Scientist: The target is a peptidase S24/S26A/S26B/S26C domain-containing protein from Bacillota.

Target sequence: MNYDYEGKENAITAEHLKNGEVCKVIGFGQSMSPILKSGQPVICEPVTEETDLKKNDIVLCKVKGKYYLHKISAIKNGVSYQISNNHGHVNGTISRNNIYGKVIEIL

Starting antibody Fv: VH: QVQLVQSGAEVKKPGASVKVSCKASGYDFQTRNVHWVRQAPGQGLEWMGWIFAYNGRANYAQKVQGRVTMTADTSTSTAYMDLRSLRSDDTAVYYCARTSDDLALDVWGQGTTVTVSS VL: DIVMTQTPLSLSVTPGQPASISCKSSQSLVDYLGNNKLYWYLQKPGQPPQLLIYEASKRASGVPDRFSGSGSGTDFTLKISRVEAEDVGIYYCMQGLRQRATFGQGTKVEIK

A model of the two together, with the target as the first chain:
């Protein structure tokens, strides 16, 4: 699935987000349907230490070396974030350091 | 086809609150931000913030931070702007507008006049 | 926040003559993809604003080709090649680079 497809654009986008840039992000595949269609752009704001992250937020993140534009399905002990697609498939659980951007608009 | 229809005019006293509604039709309401922009009599446009209906998160202009709450009801496709502790300089026409794919404010509501007088 | 400055604030034009409005931002409006996040709106008397130009130079749907936008970075211009009676109103530039939008002060265009 292209939303869980690792590419150079995702790593470059993650670097822009770390530098404080609001980014347009495009994912592909069906893993986030129906809320995100393949090729549907979103607007991500940078995730900082002050960012409020909650269940169902859609985030640009890295799980086990792969980039995902997926949702936070659970928050554990206030410090660990379970990442899942929109169909119940869990990618893994990560720390905040691997969450780069939060979706603030779906185009 | 895309429309934003706002609630009617309001007259308020200083210290009161006002809640303006903005009903959307013709597009997927929960995916697009709705912005609020106001215009005092004889003055320019002033951006107030936006609401993201998907998750109910909002971003506010610093001038109104702490006095405004923006919400969305996806079941009725309606955005709301609640402005509290009203002052006479809050007298304005309040507009809602949605973003396009290019982040322009491409569809605007008709405006809601709010008058704050003692 | 980014400050947007329009000049002139008022413009009186003979019908059929050109008009030009300047908009300057306090910082670059170029995003990470190289797009200028600058927008132009017209507010006709008694109406809500309407989109004219997006991304500095692109005309919105239904906007006549006598309207053109140009510029990059911090300096932007809206031109009307031949002003018509229906073009009367207040023109605003807006930056959209960040989540936080900012409007210029507006330029009132009138017919002589």
């Amino acid at each position: 699935m292209n939303y869980d497809y690792e590419g150079k654009e995702n790593a470059i986008t993650a670097e822009h987000l770390k530098n404080g840039e609001v980014c347009k992000v495009i994912g592909f595949g069906q893993s986030m349907s129906p809320i995100l269609k393949s090729g549907q752009p979103v607007i991500c704001e940078p995730v900082t230490e002050e960012t409020d992250l909650k269940k169902n937020d859609i985030v640009l993140c890295k799980v086990k070396g792969k980039y995902y534009l997926h949702k936070i399905s659970a928050i554990k002990n206030g410090v660990s974030y379970q990442i899942s697609n929109n169909h119940g498939h869990v990618n893994g659980t990560i720390s905040r350091n691997n969450i780069y951007g939060k979706v603030i608009e779906i185009l | 086809q895309v429309q934003l229809v706002q609630s009617g005019a309001e007259v308020k006293k200083p210290g009161a609150s006002v809640k303006v509604s903005c009903k959307a039709s013709g597009y997927d309401f929960q995916t697009r931000n709705v912005h609020w922009v106001r215009q005092a009599p004889g003055q320019g446009l002033e951006w107030m913030g936006w609401i993201f209906a998907y998750n109910g998160r909002a971003n506010y202009a610093q001038k109104v931070q702490g006095r405004v709450t923006m919400t969305a009801d996806t079941s009725t496709s309606t955005a709301y702007m609640d402005l509290r502790s009203l002052r006479s300089d809050d007298t304005a026409v309040y507009y809602c507008a949605r973003t396009s794919d290019d982040l322009a404010l491409d569809v605007w509501g008709q405006g809601t006049t709010v008058t704050v007088s003692s | 926040d980014i400050v947007m400055t329009q000049t002139p604030l008022s413009l009186s034009v003979t019908p059929g003559q050109p008009a030009s409005i300047s908009c300057k931002s306090s910082q670059s409006l170029v995003d990470y993809l190289g797009n200028n996040k600058l927008y132009w709106y017209l507010q006709k008397p008694g109406q809500p604003p309407q989109l004219l130009i997006y991304e500095a130079s692109k005309r919105a749907s239904g906007v006549p080709d006598r309207f053109s936008g140009s510029g990059s970075g911090t300096d932007f211009t809206l031109k009307i090649s031949r002003v018509e009676a229906e073009d009367v109103g207040i023109y605003y530039c807006m930056q959209g680079l960040r989540q936080r939008a900012t409007f210029g002060q507006g330029t009132k265009v009138e017919i002589k």

All structures and binding changes here come from computational predictions, not measurements.

Numbering each chain sequentially, should I prioritize the mutant with leucine in place of heavy Asp102?

Colleague: Yes, predicted binding rises, and this mutant becomes the reference, the design that substitutions are made on and compared with. Neither residue keeps a steady hold on the target from this CDR-H3 position, so the contacts don't explain the gain.

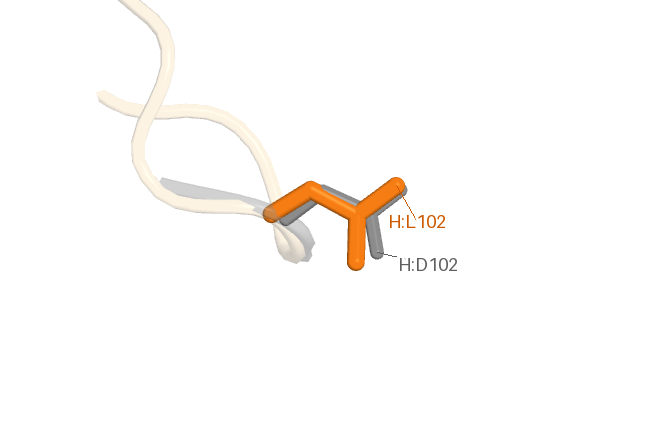
Leucine (orange) in place of heavy Asp102 (gray), with no target residue (blue in close-ups) near enough to draw. Dashes in these pictures mark polar contacts in a single prediction; only those that persist from model to model count as bonds in the text.

Scientist: With arginine in place of light Leu33, is binding stronger or weaker?

Colleague: Much weaker, by prediction. This CDR-L1 leucine has no consistent target contact, and the mutant cannot be placed reliably on the target. Added positive charge near target Lys24 may be unwelcome, but that is a guess.

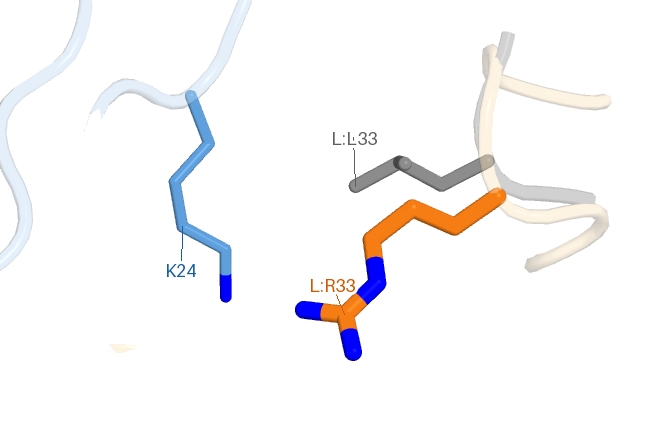
Arginine in place of light Leu33, overlaid on the reference pose beside target Lys24.

Scientist: Is glutamate in place of heavy Tyr54 harmful or helpful?

Colleague: Very harmful, the prediction suggests. This CDR-H2 tyrosine rests against target Ile35 and Ile58 and hydrogen-bonds to the backbone of target Asn56. The mutant's binding position is uncertain, but a charged carboxylate probably suits those greasy isoleucines poorly.

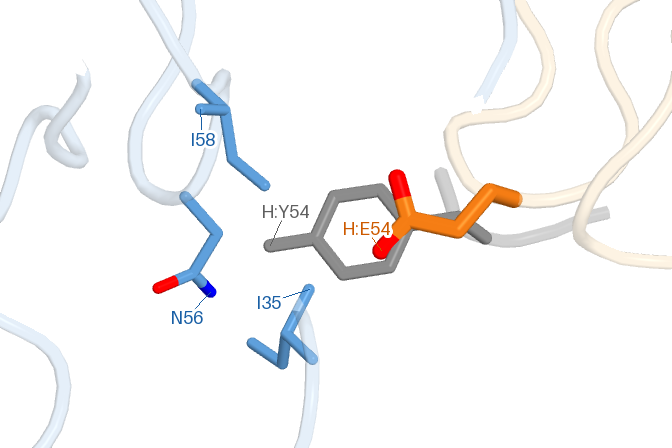
Glutamate in place of heavy Tyr54, with target Ile35, Asn56 and Ile58.

Scientist: Does asparagine in place of light Tyr32 deserve priority?

Colleague: No, computed binding falls sharply. The CDR-L1 tyrosine lies against target His16 and Cys23 and hydrogen-bonds to the backbone of target Lys24. No dependable arrangement emerges with asparagine, which is presumably too short to supply both the packing and the bond.

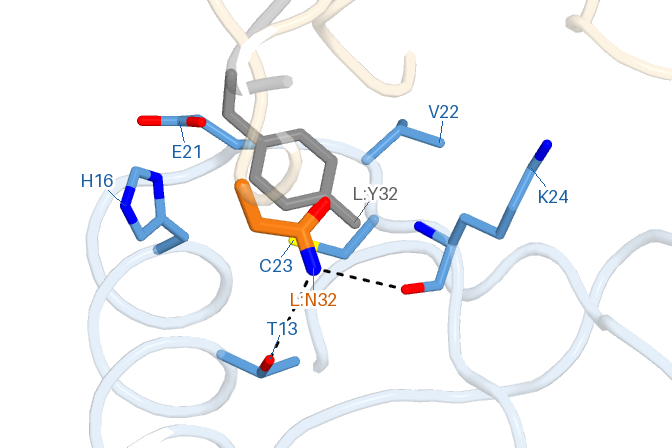
Asparagine in place of light Tyr32, with target residues including His16, Cys23 and Lys24.

Scientist: Pick the word for phenylalanine in place of heavy Trp50: stronger or weaker?

Colleague: Weaker, by a wide predicted margin. The CDR-H2 tryptophan leans on target Ile104, and its double ring may provide reach that a single ring lacks. The mutant complex is too uncertain to confirm that.

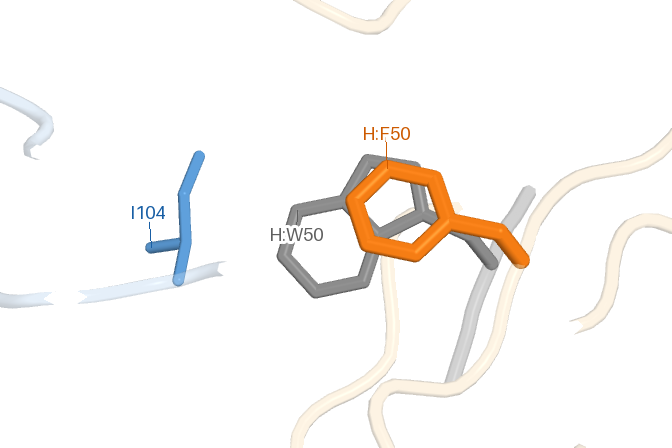
Phenylalanine in place of heavy Trp50, with target Ile104.

Scientist: Does leucine in place of heavy Asn33 help or harm?

Colleague: It harms modelled binding badly. This CDR-H1 asparagine hydrogen-bonds to the backbone of target Ile104, while its own backbone bonds to target Glu105. Leucine still touches that glutamate, but both bonds disappear, and a new contact between heavy Arg57 and target Asp52 doesn't compensate. Leucine is similar in size, so the polar amide is probably what matters.

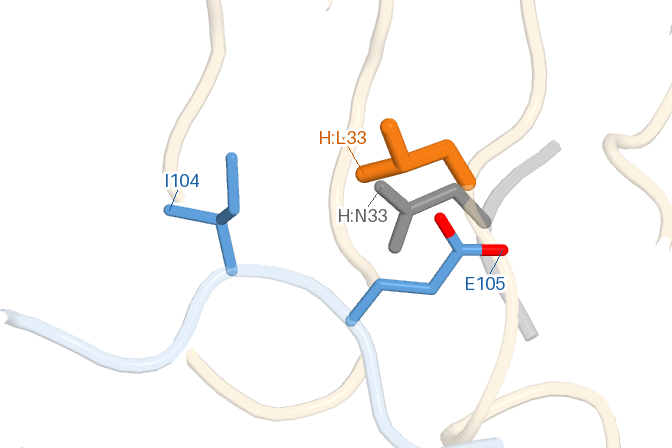
Leucine in place of heavy Asn33, with target Ile104 and Glu105.

Scientist: When choosing binders to make, should I favor leucine in place of heavy Ser100?

Colleague: Yes, expected binding rises, and the reference now carries heavy Leu100 and Leu102. The CDR-H3 serine only grazes target Leu107, and leucine makes no lasting contact. Nearby, though, heavy Arg32 gains a hydrogen bond to the backbone of target Ile106, and heavy Asp101 gains a salt bridge with target Lys24, while heavy Thr99 and Leu103 lose some packing. The benefit may be indirect, through a reshaped loop.

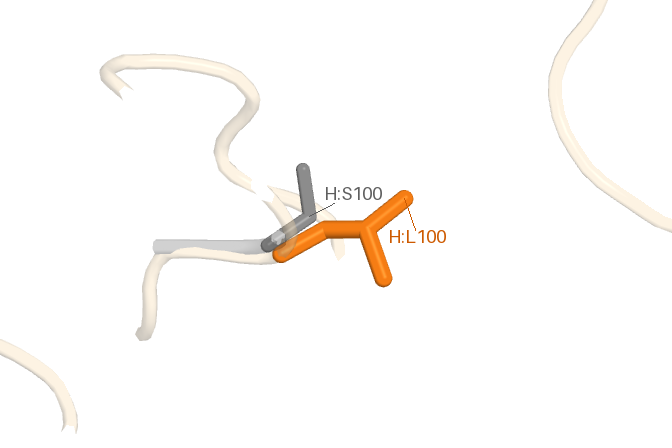
Leucine in place of heavy Ser100, with no target residue close enough to show.

Scientist: Stronger or weaker with phenylalanine in place of heavy Leu102?

Colleague: Stronger, as modelled, so it joins heavy Leu100 in the reference. In the outgoing reference, heavy Leu102 touches only target Ile43. Phenylalanine reaches target Val22, Ile43, Ile104 and Glu105, and its backbone hydrogen-bonds to that glutamate. The broad ring seems to cover this largely hydrophobic strand surface better. Light Gln99 also shifts, leaving target Ile43 and Ile104 to touch Val22 and hydrogen-bond with Glu45.

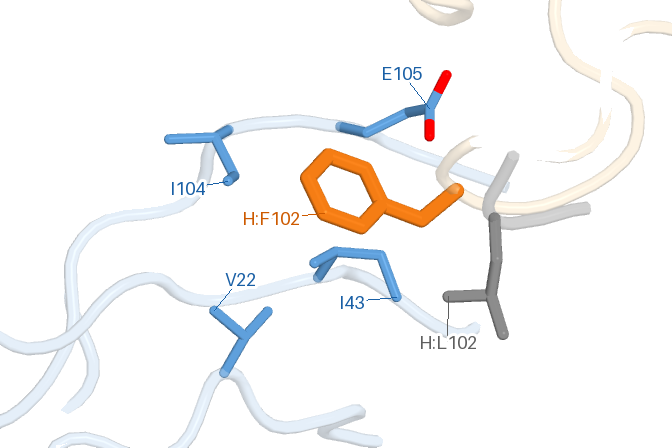
Phenylalanine in place of heavy Leu102, with target Val22, Ile43, Ile104 and Glu105.

Scientist: Is lysine in place of heavy Asp101 helpful or harmful?

Colleague: Very harmful, according to the prediction. The salt bridge with target Lys24 is lost, and lysine merely brushes target Glu105 and Leu107. Heavy Arg32 and Asn33 each lose a hydrogen bond too. Reversing the charge likely turns attraction into repulsion and unsettles the neighboring loop.

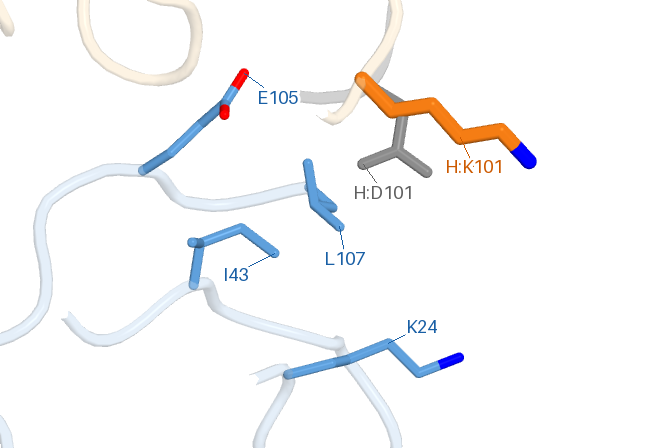
Lysine in place of heavy Asp101, with target Lys24, Ile43, Glu105 and Leu107.

Scientist: Should I prioritize arginine in place of light Gln99?

Colleague: No, predicted binding drops steeply. This CDR-L3 position trades its hydrogen bond with target Glu45 for a salt bridge and leaves target Val22. Meanwhile heavy Arg57 loses its own bridge to that glutamate and pairs with target Asp57, close to the like-charged target Lys54. Heavy Asn55 loses its bond to that aspartate. The two arginines may be competing for one partner.

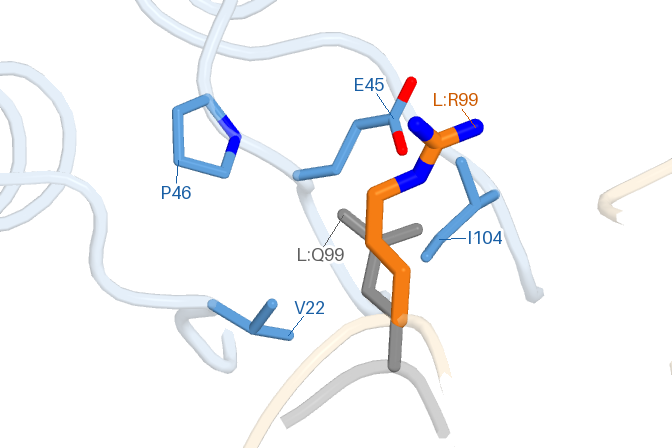
Arginine in place of light Gln99, with target Val22, Glu45, Pro46 and Ile104.

Scientist: Which word fits tryptophan in place of heavy Asp101, stronger or weaker?

Colleague: Far weaker, as computed. Tryptophan settles against target Leu107 but gives up the bridge to target Lys24. Heavy Phe102 also loses its packing with target Ile104 and Glu105, and heavy Asn33 loses a hydrogen bond. Both substitutions here remove the negative charge, which suggests the salt bridge matters.

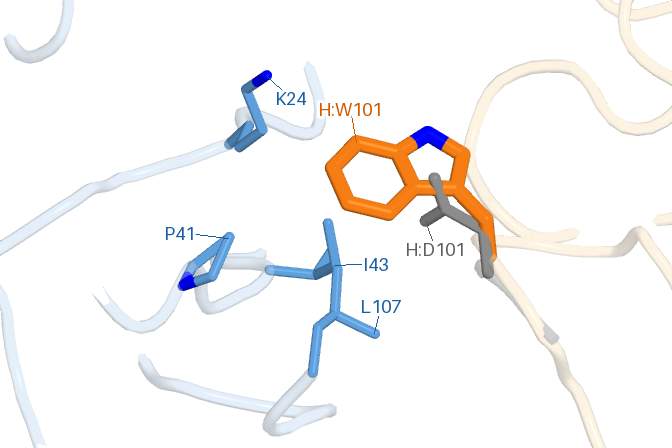
Tryptophan in place of heavy Asp101, with target Lys24, Pro41, Ile43 and Leu107.

Scientist: Is leucine in place of heavy Thr31 harmful or helpful?

Colleague: Neither, apparently. Predicted binding is about equal, and the reference keeps threonine. Both residues touch target Ile106 and form a backbone-to-backbone hydrogen bond with it. That bond needs no particular side chain, which may explain the tolerance at this CDR-H1 position.

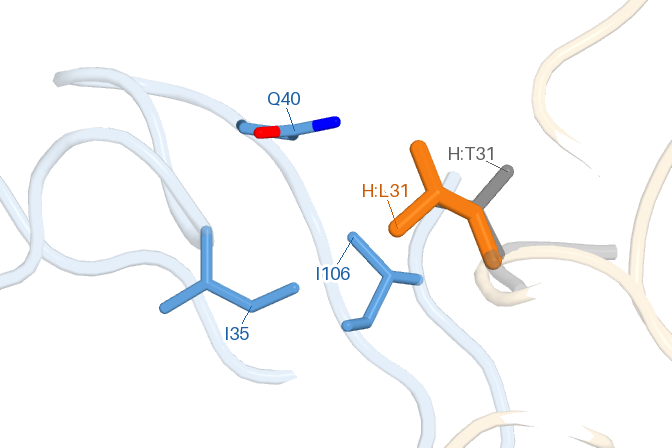
Leucine in place of heavy Thr31, with target Ile35, Gln40 and Ile106.

Scientist: Would you give priority to tyrosine in place of heavy Phe52?

Colleague: No, modelled binding falls a long way. The CDR-H2 phenylalanine lies along the target strand from Val103 to Ile106. Tyrosine loses target Ile106, and heavy Phe102 no longer rests against target Glu105. Accommodating the polar hydroxyl may push the ring out of position.

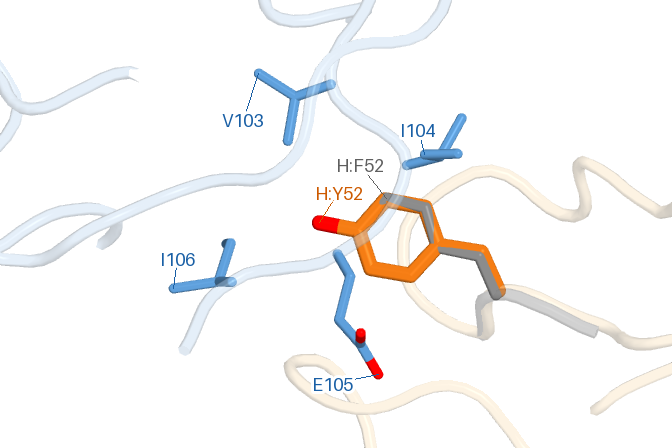
Tyrosine in place of heavy Phe52, with target Val103 through Ile106.

Scientist: Is binding stronger or weaker with tryptophan in place of heavy Tyr54?

Colleague: Much weaker, in the prediction. Tryptophan keeps the reference's contacts with target Ile35, Asn56 and Ile58 but loses the hydrogen bond to that asparagine's backbone. Together with the glutamate mutant, this suggests the site needs both a ring and a well-placed hydroxyl.

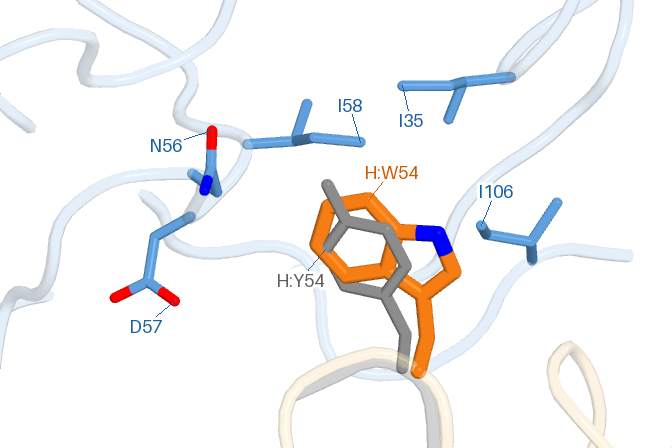
Tryptophan in place of heavy Tyr54, with target residues including Ile35, Asn56 and Ile58.

Scientist: Does tryptophan in place of heavy Phe52 harm or help?

Colleague: It harms predicted binding, though less than tyrosine does. It still spans target Val103 to Ile106, but heavy Asn33 loses its bond to target Ile104, heavy Phe102 its packing with target Glu105, and light Gln99 its bond to target Glu45. The extra bulk probably disturbs the surrounding fit.

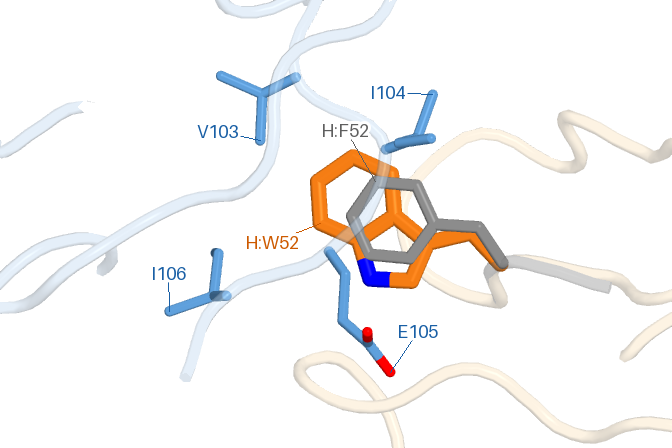
Tryptophan in place of heavy Phe52, with target Val103 through Ile106.

Scientist: Which design comes out best overall?

Colleague: The one with leucine in place of heavy Ser100 and phenylalanine in place of the original heavy Asp102. Its predicted binding is far better than the starting design's, and its interface is modelled with confidence.

Its sequence: VH: QVQLVQSGAEVKKPGASVKVSCKASGYDFQTRNVHWVRQAPGQGLEWMGWIFAYNGRANYAQKVQGRVTMTADTSTSTAYMDLRSLRSDDTAVYYCARTLDFLALDVWGQGTTVTVSS VL: DIVMTQTPLSLSVTPGQPASISCKSSQSLVDYLGNNKLYWYLQKPGQPPQLLIYEASKRASGVPDRFSGSGSGTDFTLKISRVEAEDVGIYYCMQGLRQRATFGQGTKVEIK

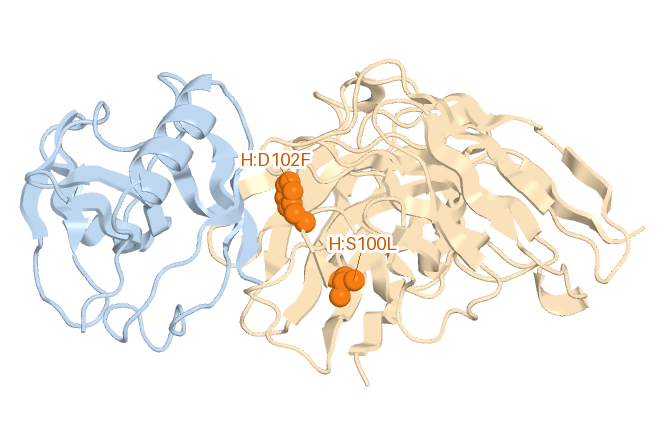
The whole complex, with the target pale blue, the binder pale orange, and heavy Leu100 and Phe102 as orange spheres.

Scientist: What does this target want from a binder?

Colleague: The predictions favor a close fit along target Val103 to Ile106, with packing from heavy Trp50, Phe52 and Phe102 and hydrogen bonds from heavy Asn33. Around that strand, they favor tyrosines that both pack and bond at heavy 54 and light 32, a negative charge at heavy 101 facing target Lys24, and neutral glutamine at light 99. Leucine at heavy 100 seems to help indirectly, and heavy 31 accepts threonine or leucine.

They argue against arginine at light 33 or 99, trading polar partners for hydrophobic bulk, and treating aromatic rings as interchangeable at heavy 50, 52 or 54.